The target was a polymerase nucleotidyl transferase domain-containing protein from a viral metagenome.

Target sequence: METTRNKLPEKVELFFQELSEYLDKKLLYYGSVQRRDYFEGKSDIDVDIFTDNENSTITKLQHFLDKPKERFKKIIWRLNHNNQVVYGYKIYYTSPEKDFQVEFAIYNEKYKKGVLKEHLKKTVLPFYAIWLLTILKFFYYQLHLIDKSTFTYIKKLIMTHGIGLPHDDFVVLK

Starting minibinder sequence: NNDDSENSEEYYEEARKIFESRLEEFLEKLEYDLANIGDGEDDEEEKSMVRFLLALFKDPIFQQFLFKLYFAAFLKAKQ

Structure prediction before any mutation:
């Protein structure tokens, strides 16, 4: 989706607008930024970028984010819904002020339909999963009652065993 | 003096203020989301769940329980 269901701060909206113009590419948002369990400044913003020239797009993104190419992780991903094998690149970006975080994923255009369908499953969740995640995030982000590994584990349980989303089957190269 | 009751009381007031602010923010989110759930028959189960969460997080006994957990974590972070 080219817009976010959650209202983002003007600073963050400007960052994405400038990035989209710089890349000459659409930014497609998925995951919690499209759901009610989004915690502003705490939850990651998940972004897909589709391109017919991955190397050019990676180089531009590297310069815009001011990050070395070594921060990009090459991935091989087998989609759960159709078993299509997808090649891509991921980079995790934290703003200098540490007030927002983005996970960028870059894929060839030929994978767009399959990747978007897979990511839709992470964007639309049953309401009970939304509220379990909301409580979990409140305890983790606001009250600091649990550590990161416990948070990650419980979140994974909610996503996989609680609502039946399969694990992403991908390998990080390098 | 080996008694840190002055620091403990100062930490308690600091922690209470932060906890109440974050709890208020969370309750405001629940109220906002409840108001924005649709009015269809299919939406009533979700509304009932959110109303329960509001009642739970507004309950003074539950808030005191949460604050005890929060204060313990707060003190650990001060080490």
């Amino acid at each position: 989706m080219e817009t976010t269901r959650n209202k983002l701060p003007e600073k963050v909206e400007l960052f994405f607008q400038e990035l989209s113009e710089y890349l000459d590419k659409k930014l497609l948002y998925y995951g919690s930024v499209q759901r009610r369990d989004y915690f502003e400044g705490k939850s990651d913003i998940d972004v897909d970028i589709f391109t017919d020239n991955e190397n050019s797009t990676i180089t531009k993104l590297q310069h815009f984010l001011d990050k070395p190419k070594e921060r990009f992780k090459k991935i091989i991903w087998r989609l759960n819904h159709n078993n299509q094998v997808v090649y891509g690149y991921k980079i995790y970006y934290t703003s200098p002020e540490k007030d927002f975080q983005v996970e960028f994923a870059i894929y060839n255009e030929k994978y767009k339909k399959g990747v978007l369908k897979e990511h839709l499953k992470k964007t639309v969740l049953p309401f009970y999963a939304i509220w379990l995640l909301t409580i979990l995030k409140f305890f983790y982000y606001q009250l600091h009652l649990i550590d990161k590994s416990t948070f990650t584990y419980i979140k994974k349980l909610i996503m996989t065993h609680g609502i039946g989303l399969p694990h992403d089957d991908f390998v990080v190269l390098k | 003096n080996n008694d840190d009751s002055e620091n403990s009381e100062e930490y308690y007031e600091e922690a209470r203020k932060i906890f109440e602010s974050r709890l208020e923010e969370f309750l405001e989110k629940l109220e906002y989301d409840l108001a924005n759930i649709g009015d269809g028959e299919d939406d009533e189960e979700e509304k009932s769940m959110v109303r329960f969460l509001l009642a739970l997080f507004k309950d003074p006994i539950f808030q005191q329980f949460l604050f005890k957990l929060y204060f313990a974590a707060f003190l650990k972070a001060k080490q």

All structures and all changes in binding were predicted by computation, and none was checked by experiment.

Under L23I+L53V+L66F, predicted affinity fell far below that of the starting design, which served as the parent. Binder I23 gained packing against target F138, and F66 lay on target F139 as the leucine had, but the shorter V53 lost target W131 while keeping I135. Binder R22 also lost its hydrogen bond to target H144, and K29 its packing on target T134. No single swap could be blamed.

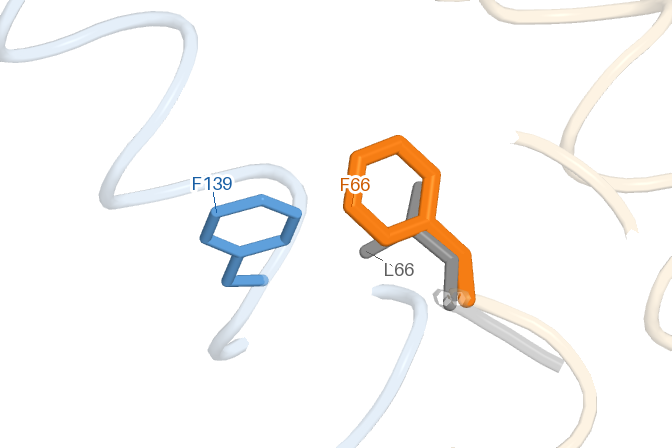
L66F beside target F139, with the old side chain in gray, the new one in orange and the target in blue. These views use one predicted model apiece and draw its polar contacts as dashes; the discussion ignores those that don't recur across predictions.

For D33A, the computation gave much weaker binding. In the parent, D33 on the first helix formed a salt bridge with target R36 and rested against target W131. Alanine kept neither contact and the binder changed pose, suggesting that the aspartate helped to anchor it.

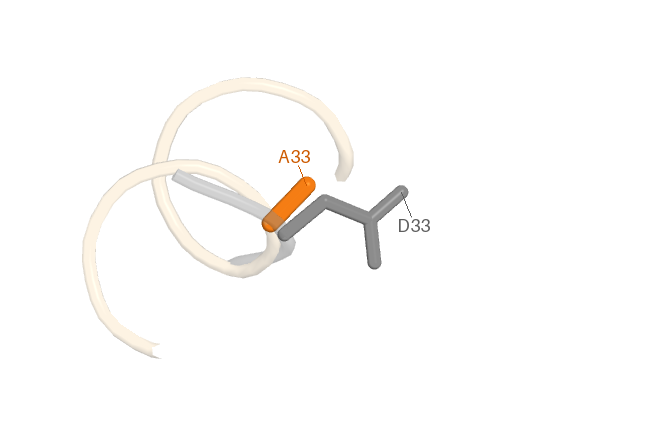
D33A, with the parent superposed on the new pose.

Against the parent, N2P+D33A+E45Q lost on predicted affinity. Binder position 2 had no stable target contact before or after, Q45 only grazed target F127 where E45 had packed, and A33 again gave up target R36 and W131 in an altered pose. The contacts did not explain why the loss was milder than with D33A alone.

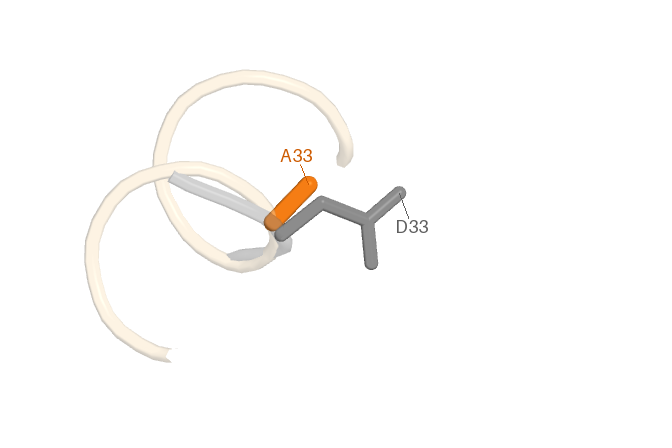
D33A within N2P+D33A+E45Q, with the parent superposed on the new pose.

The M49F candidate was predicted to be a far worse binder than the parent. From the second helix, M49 had reached target F127, Y128 and W131, whereas phenylalanine retained only W131. In this setting, a rigid ring may have followed the aromatic surface less well than a flexible methionine.

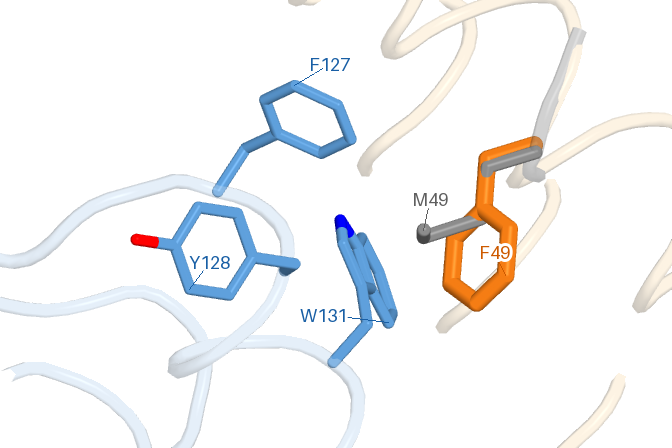
M49F with target F127, Y128 and W131.

Under L23R, modelled affinity went down. Both side chains merely brushed target F138, although neighbouring binder R22 lost its hydrogen bond to target H144. A charge may have been poorly tolerated beside this nonpolar patch, but the contacts left the cause uncertain.

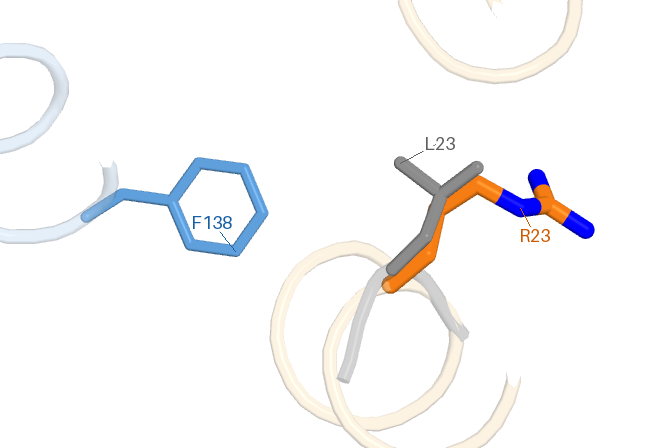
L23R near target F138.

Binding was computed to be weaker for R22L+F26T+V50A. Binder R22 had hydrogen-bonded to target H144 and the Q142 backbone, F26 had covered target T134 and F138, and V50 had met target W131. The pose changed, and none of the smaller replacements held a lasting contact. Lost hydrogen bonds and lost packing could both have contributed.

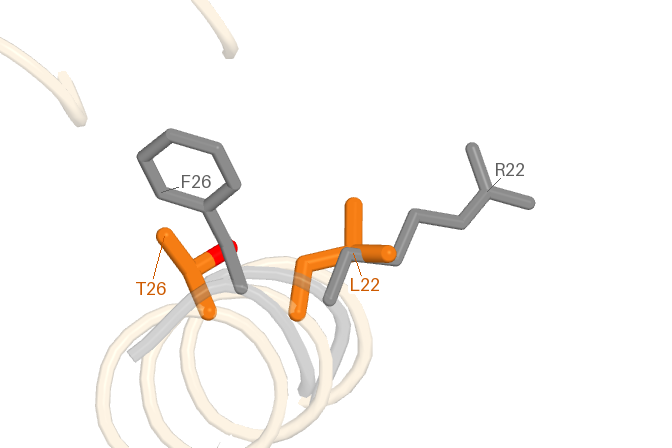
R22L and F26T, with the parent overlaid on the new pose.

D33G lost heavily to the parent on predicted affinity. Like alanine, glycine removed the salt bridge to target R36 and the contact with W131, and the pose shifted. Glycine can also loosen a helix, but the missing acidic side chain was the simpler explanation for both results.

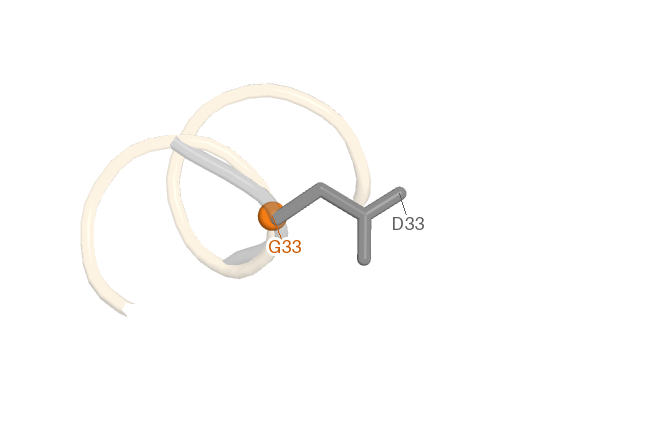
D33G, with the parent overlaid on the new pose.

The L23V+F26Y+I37W candidate was modelled as a much poorer binder than the parent. The swaps shortened the side chain near target F138, added a hydroxyl to the ring lying on target T134 and F138, and enlarged a loop residue near target R36. The binder could not be placed reliably, so no new contacts could be interpreted.

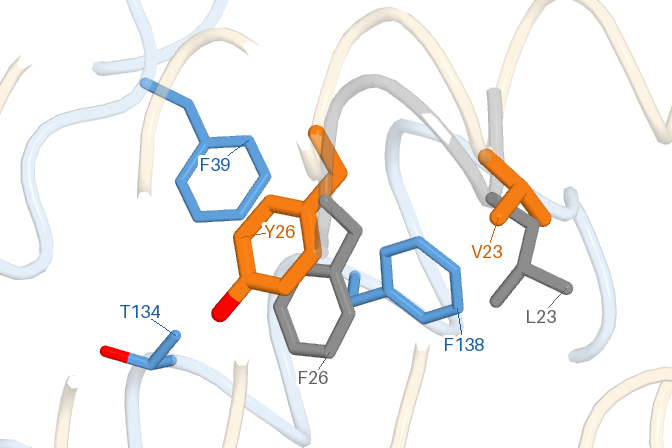
F26Y and L23V with target F39, T134 and F138.

Under L30A+D33E+E46Q, predicted affinity dropped sharply. Binder L30 and D33 had lain against target W131, while E46 had hydrogen-bonded to it and touched target F127. These contacts vanished in a different pose, as did the salt bridge to target R36, although E33 kept the negative charge. Disruption around W131 was a plausible cause, but the swaps could not be separated.

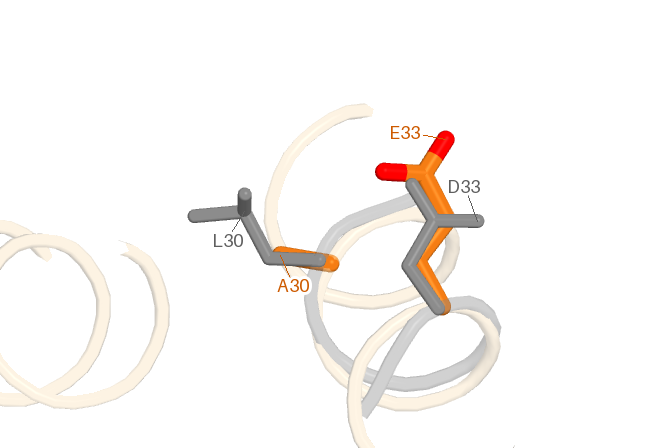
D33E and L30A, with the parent superposed on the new pose.

For R22K+I37M+A73K, the computation gave tighter binding, and this candidate became the parent. Binder K22 packed against and hydrogen-bonded to target Q142, without arginine's bond to H144. In the loop, I37 had only skimmed target R36, whereas M37 settled against target W131. On the third helix, K73 reached target L145, where alanine had scarcely met L143 and H144. Binder E46 also gained packing on W131, while K29 lost target T134 and binder N36 lost its backbone hydrogen bond to target R36. Longer reach onto nonpolar surface may have outweighed these losses, though the gain could be credited only to the set.

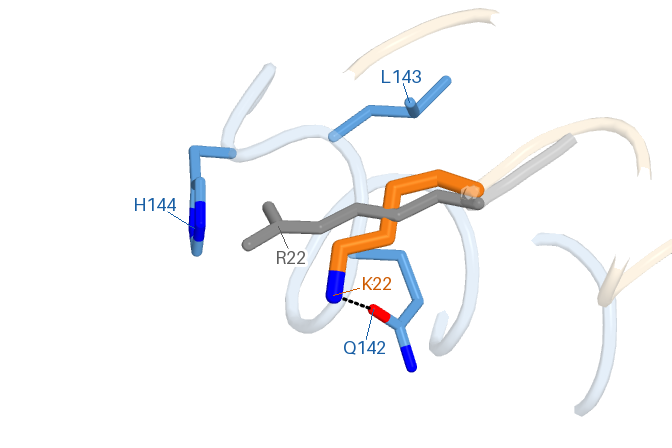
R22K with target Q142, L143 and H144.

Against this parent, N36D won on predicted affinity and was carried forward. Binder N36, at the end of the first helix, had been left in marginal contact with target R36. Aspartate packed against that arginine and formed a salt bridge alongside the one from binder D33. Since the side chain hardly changed in size, the added charge probably explained the gain, which came despite binder E46 losing its packing on target W131.

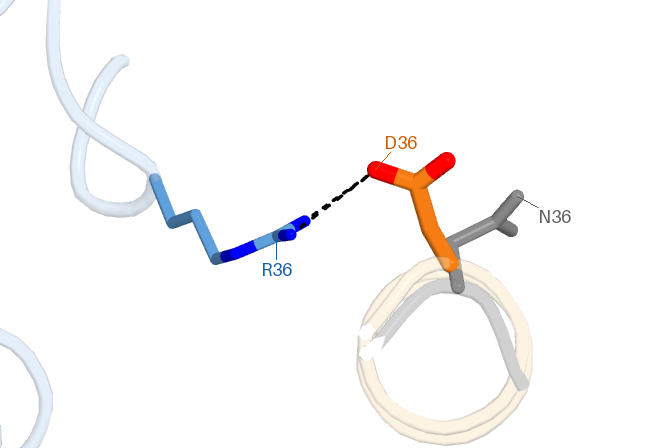
Binder swap N36D beside target R36.

On the new parent, M49F was predicted to bind about as well as the methionine version. The ring again lost target Y128 but now held F127 as well as W131, while binder M37 lost its packing on target R36. Keeping F127, or having firmer anchors elsewhere, may have made a previously costly swap tolerable.

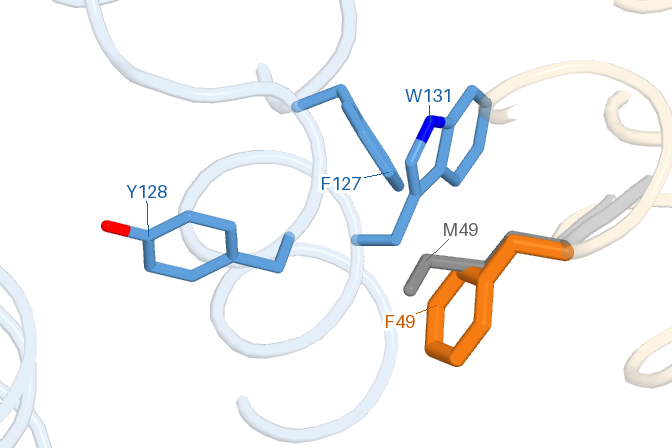
M49F in the parent carrying D36, with target F127, Y128 and W131.

Under M49D, modelled affinity fell steeply. Aspartate touched target F127 and W131 and lost Y128, just as phenylalanine had, which pointed to chemistry more than reach. Burying a carboxylate among aromatic rings was probably costly, and target W131 also lost its packing with binder M37 and its hydrogen bond to binder E46.

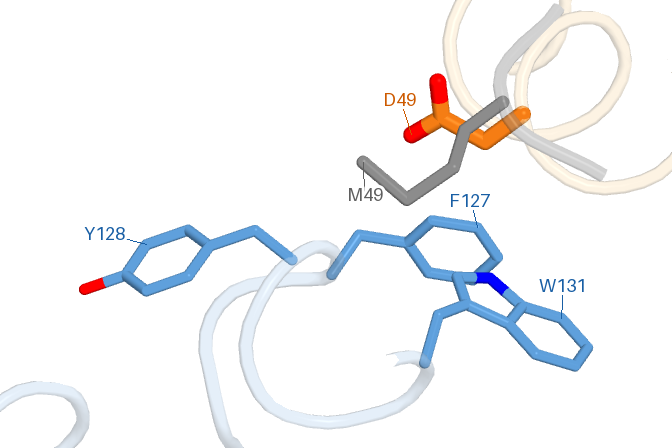
M49D with target F127, Y128 and W131.

Computed binding was essentially unaltered for K58N, and the parent was retained. Neither side chain at this second-helix position engaged the target steadily, consistent with the charge there mattering little.

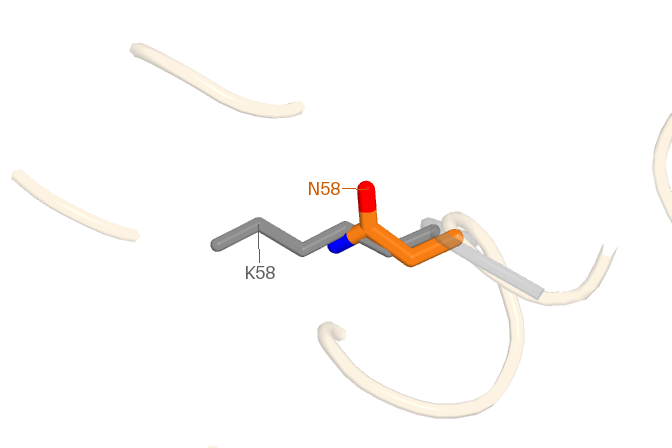
K58N on the binder's second helix.

Against the parent, K22N+D33V+K73V lost by a wide margin on predicted affinity. The swaps shortened the lysines that met target Q142 and L145 and removed an aspartate paired with target R36. The result agreed with the earlier losses at binder position 33, but without a trustworthy pose or separate swaps its cause remained open.

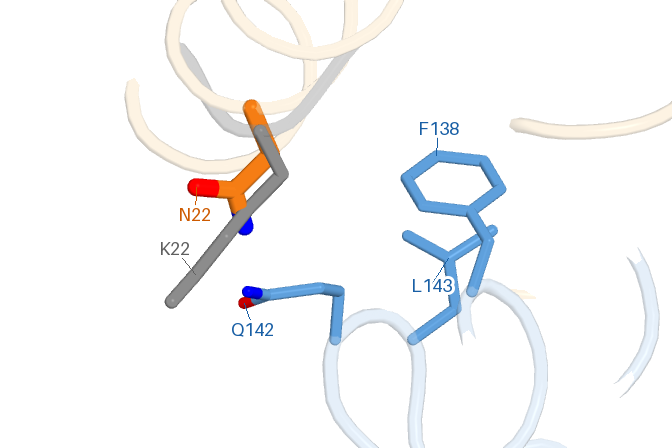
K22N with target F138, Q142 and L143, the candidate overlaid on the parent's pose.

The N7Q candidate was expected to be about as good a binder as the parent and was not kept. It lengthened an amide side chain early in the first helix, where neither version made persistent contact with the target.

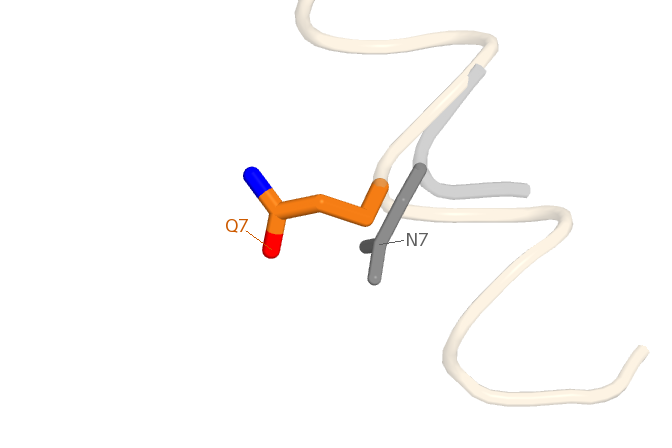
N7Q on the binder's first helix.

Under F71L, predicted affinity held roughly steady, and the parent stood. Neither residue at this third-helix position had a stable target contact. Binder M37 slipped off target R36, apparently at little cost.

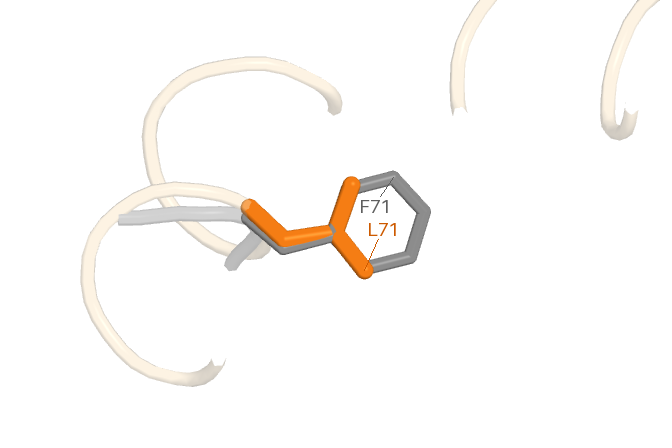
F71L on the binder's third helix.

For E45Q, computed binding was about the same, and the swap was not adopted. Glutamine lay against target F127 as glutamate had, suggesting that this contact depended on the body of the side chain more than on its charge.

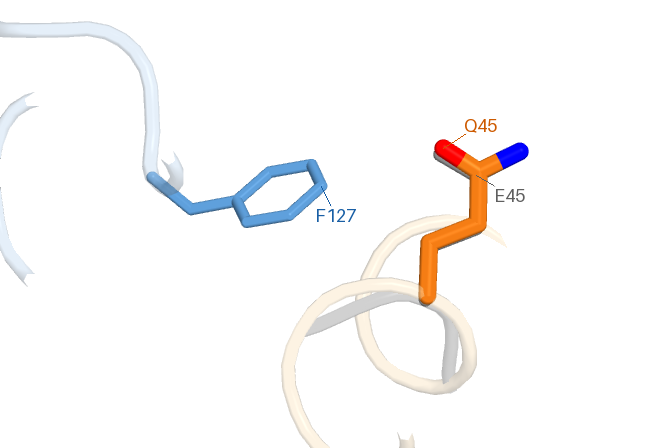
E45Q beside target F127.

The best design overall carried R22K+N36D+I37M+A73K. It was predicted to bind better than the starting design, and its interface was modelled with confidence.

Final sequence: NNDDSENSEEYYEEARKIFESKLEEFLEKLEYDLADMGDGEDDEEEKSMVRFLLALFKDPIFQQFLFKLYFAKFLKAKQ

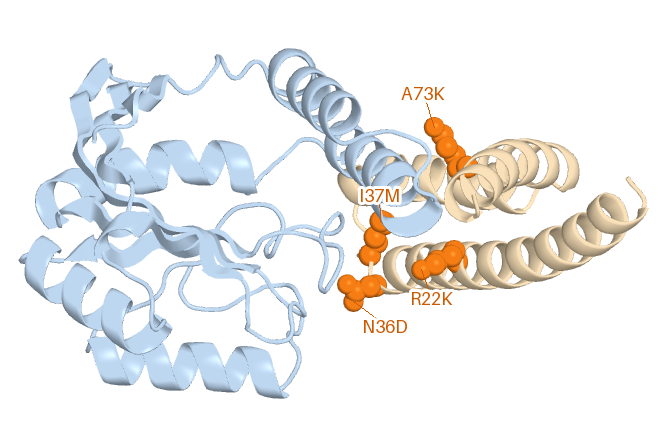
The final complex, with the target in pale blue, the binder in pale orange and the side chains changed from the start as orange spheres.

Taken together, the predictions favored a binder that covered the target's aromatic helical face with nonpolar side chains. Binder L30, M37, M49, V50 and L53 surrounded target W131, while F26, F57 and L66 covered the region of target F138 and F139, and F19 and Y70 met target L143. Among polar contacts, the best supported were binder D33 and D36, both paired with target R36. Binder E46 hydrogen-bonded to W131, and lysines at 22 and 73 reached target Q142 and L145, although their benefit was seen only together with M37.

The predictions disfavored trimming binder D33 to alanine or glycine, placing aspartate at 49 or arginine at 23, and shrinking several interface side chains at once. Methionine was the safer choice at 49, where phenylalanine was tolerated in only one parent, while binder positions 7, 45, 58 and 71 accepted the single swaps tried with little predicted effect.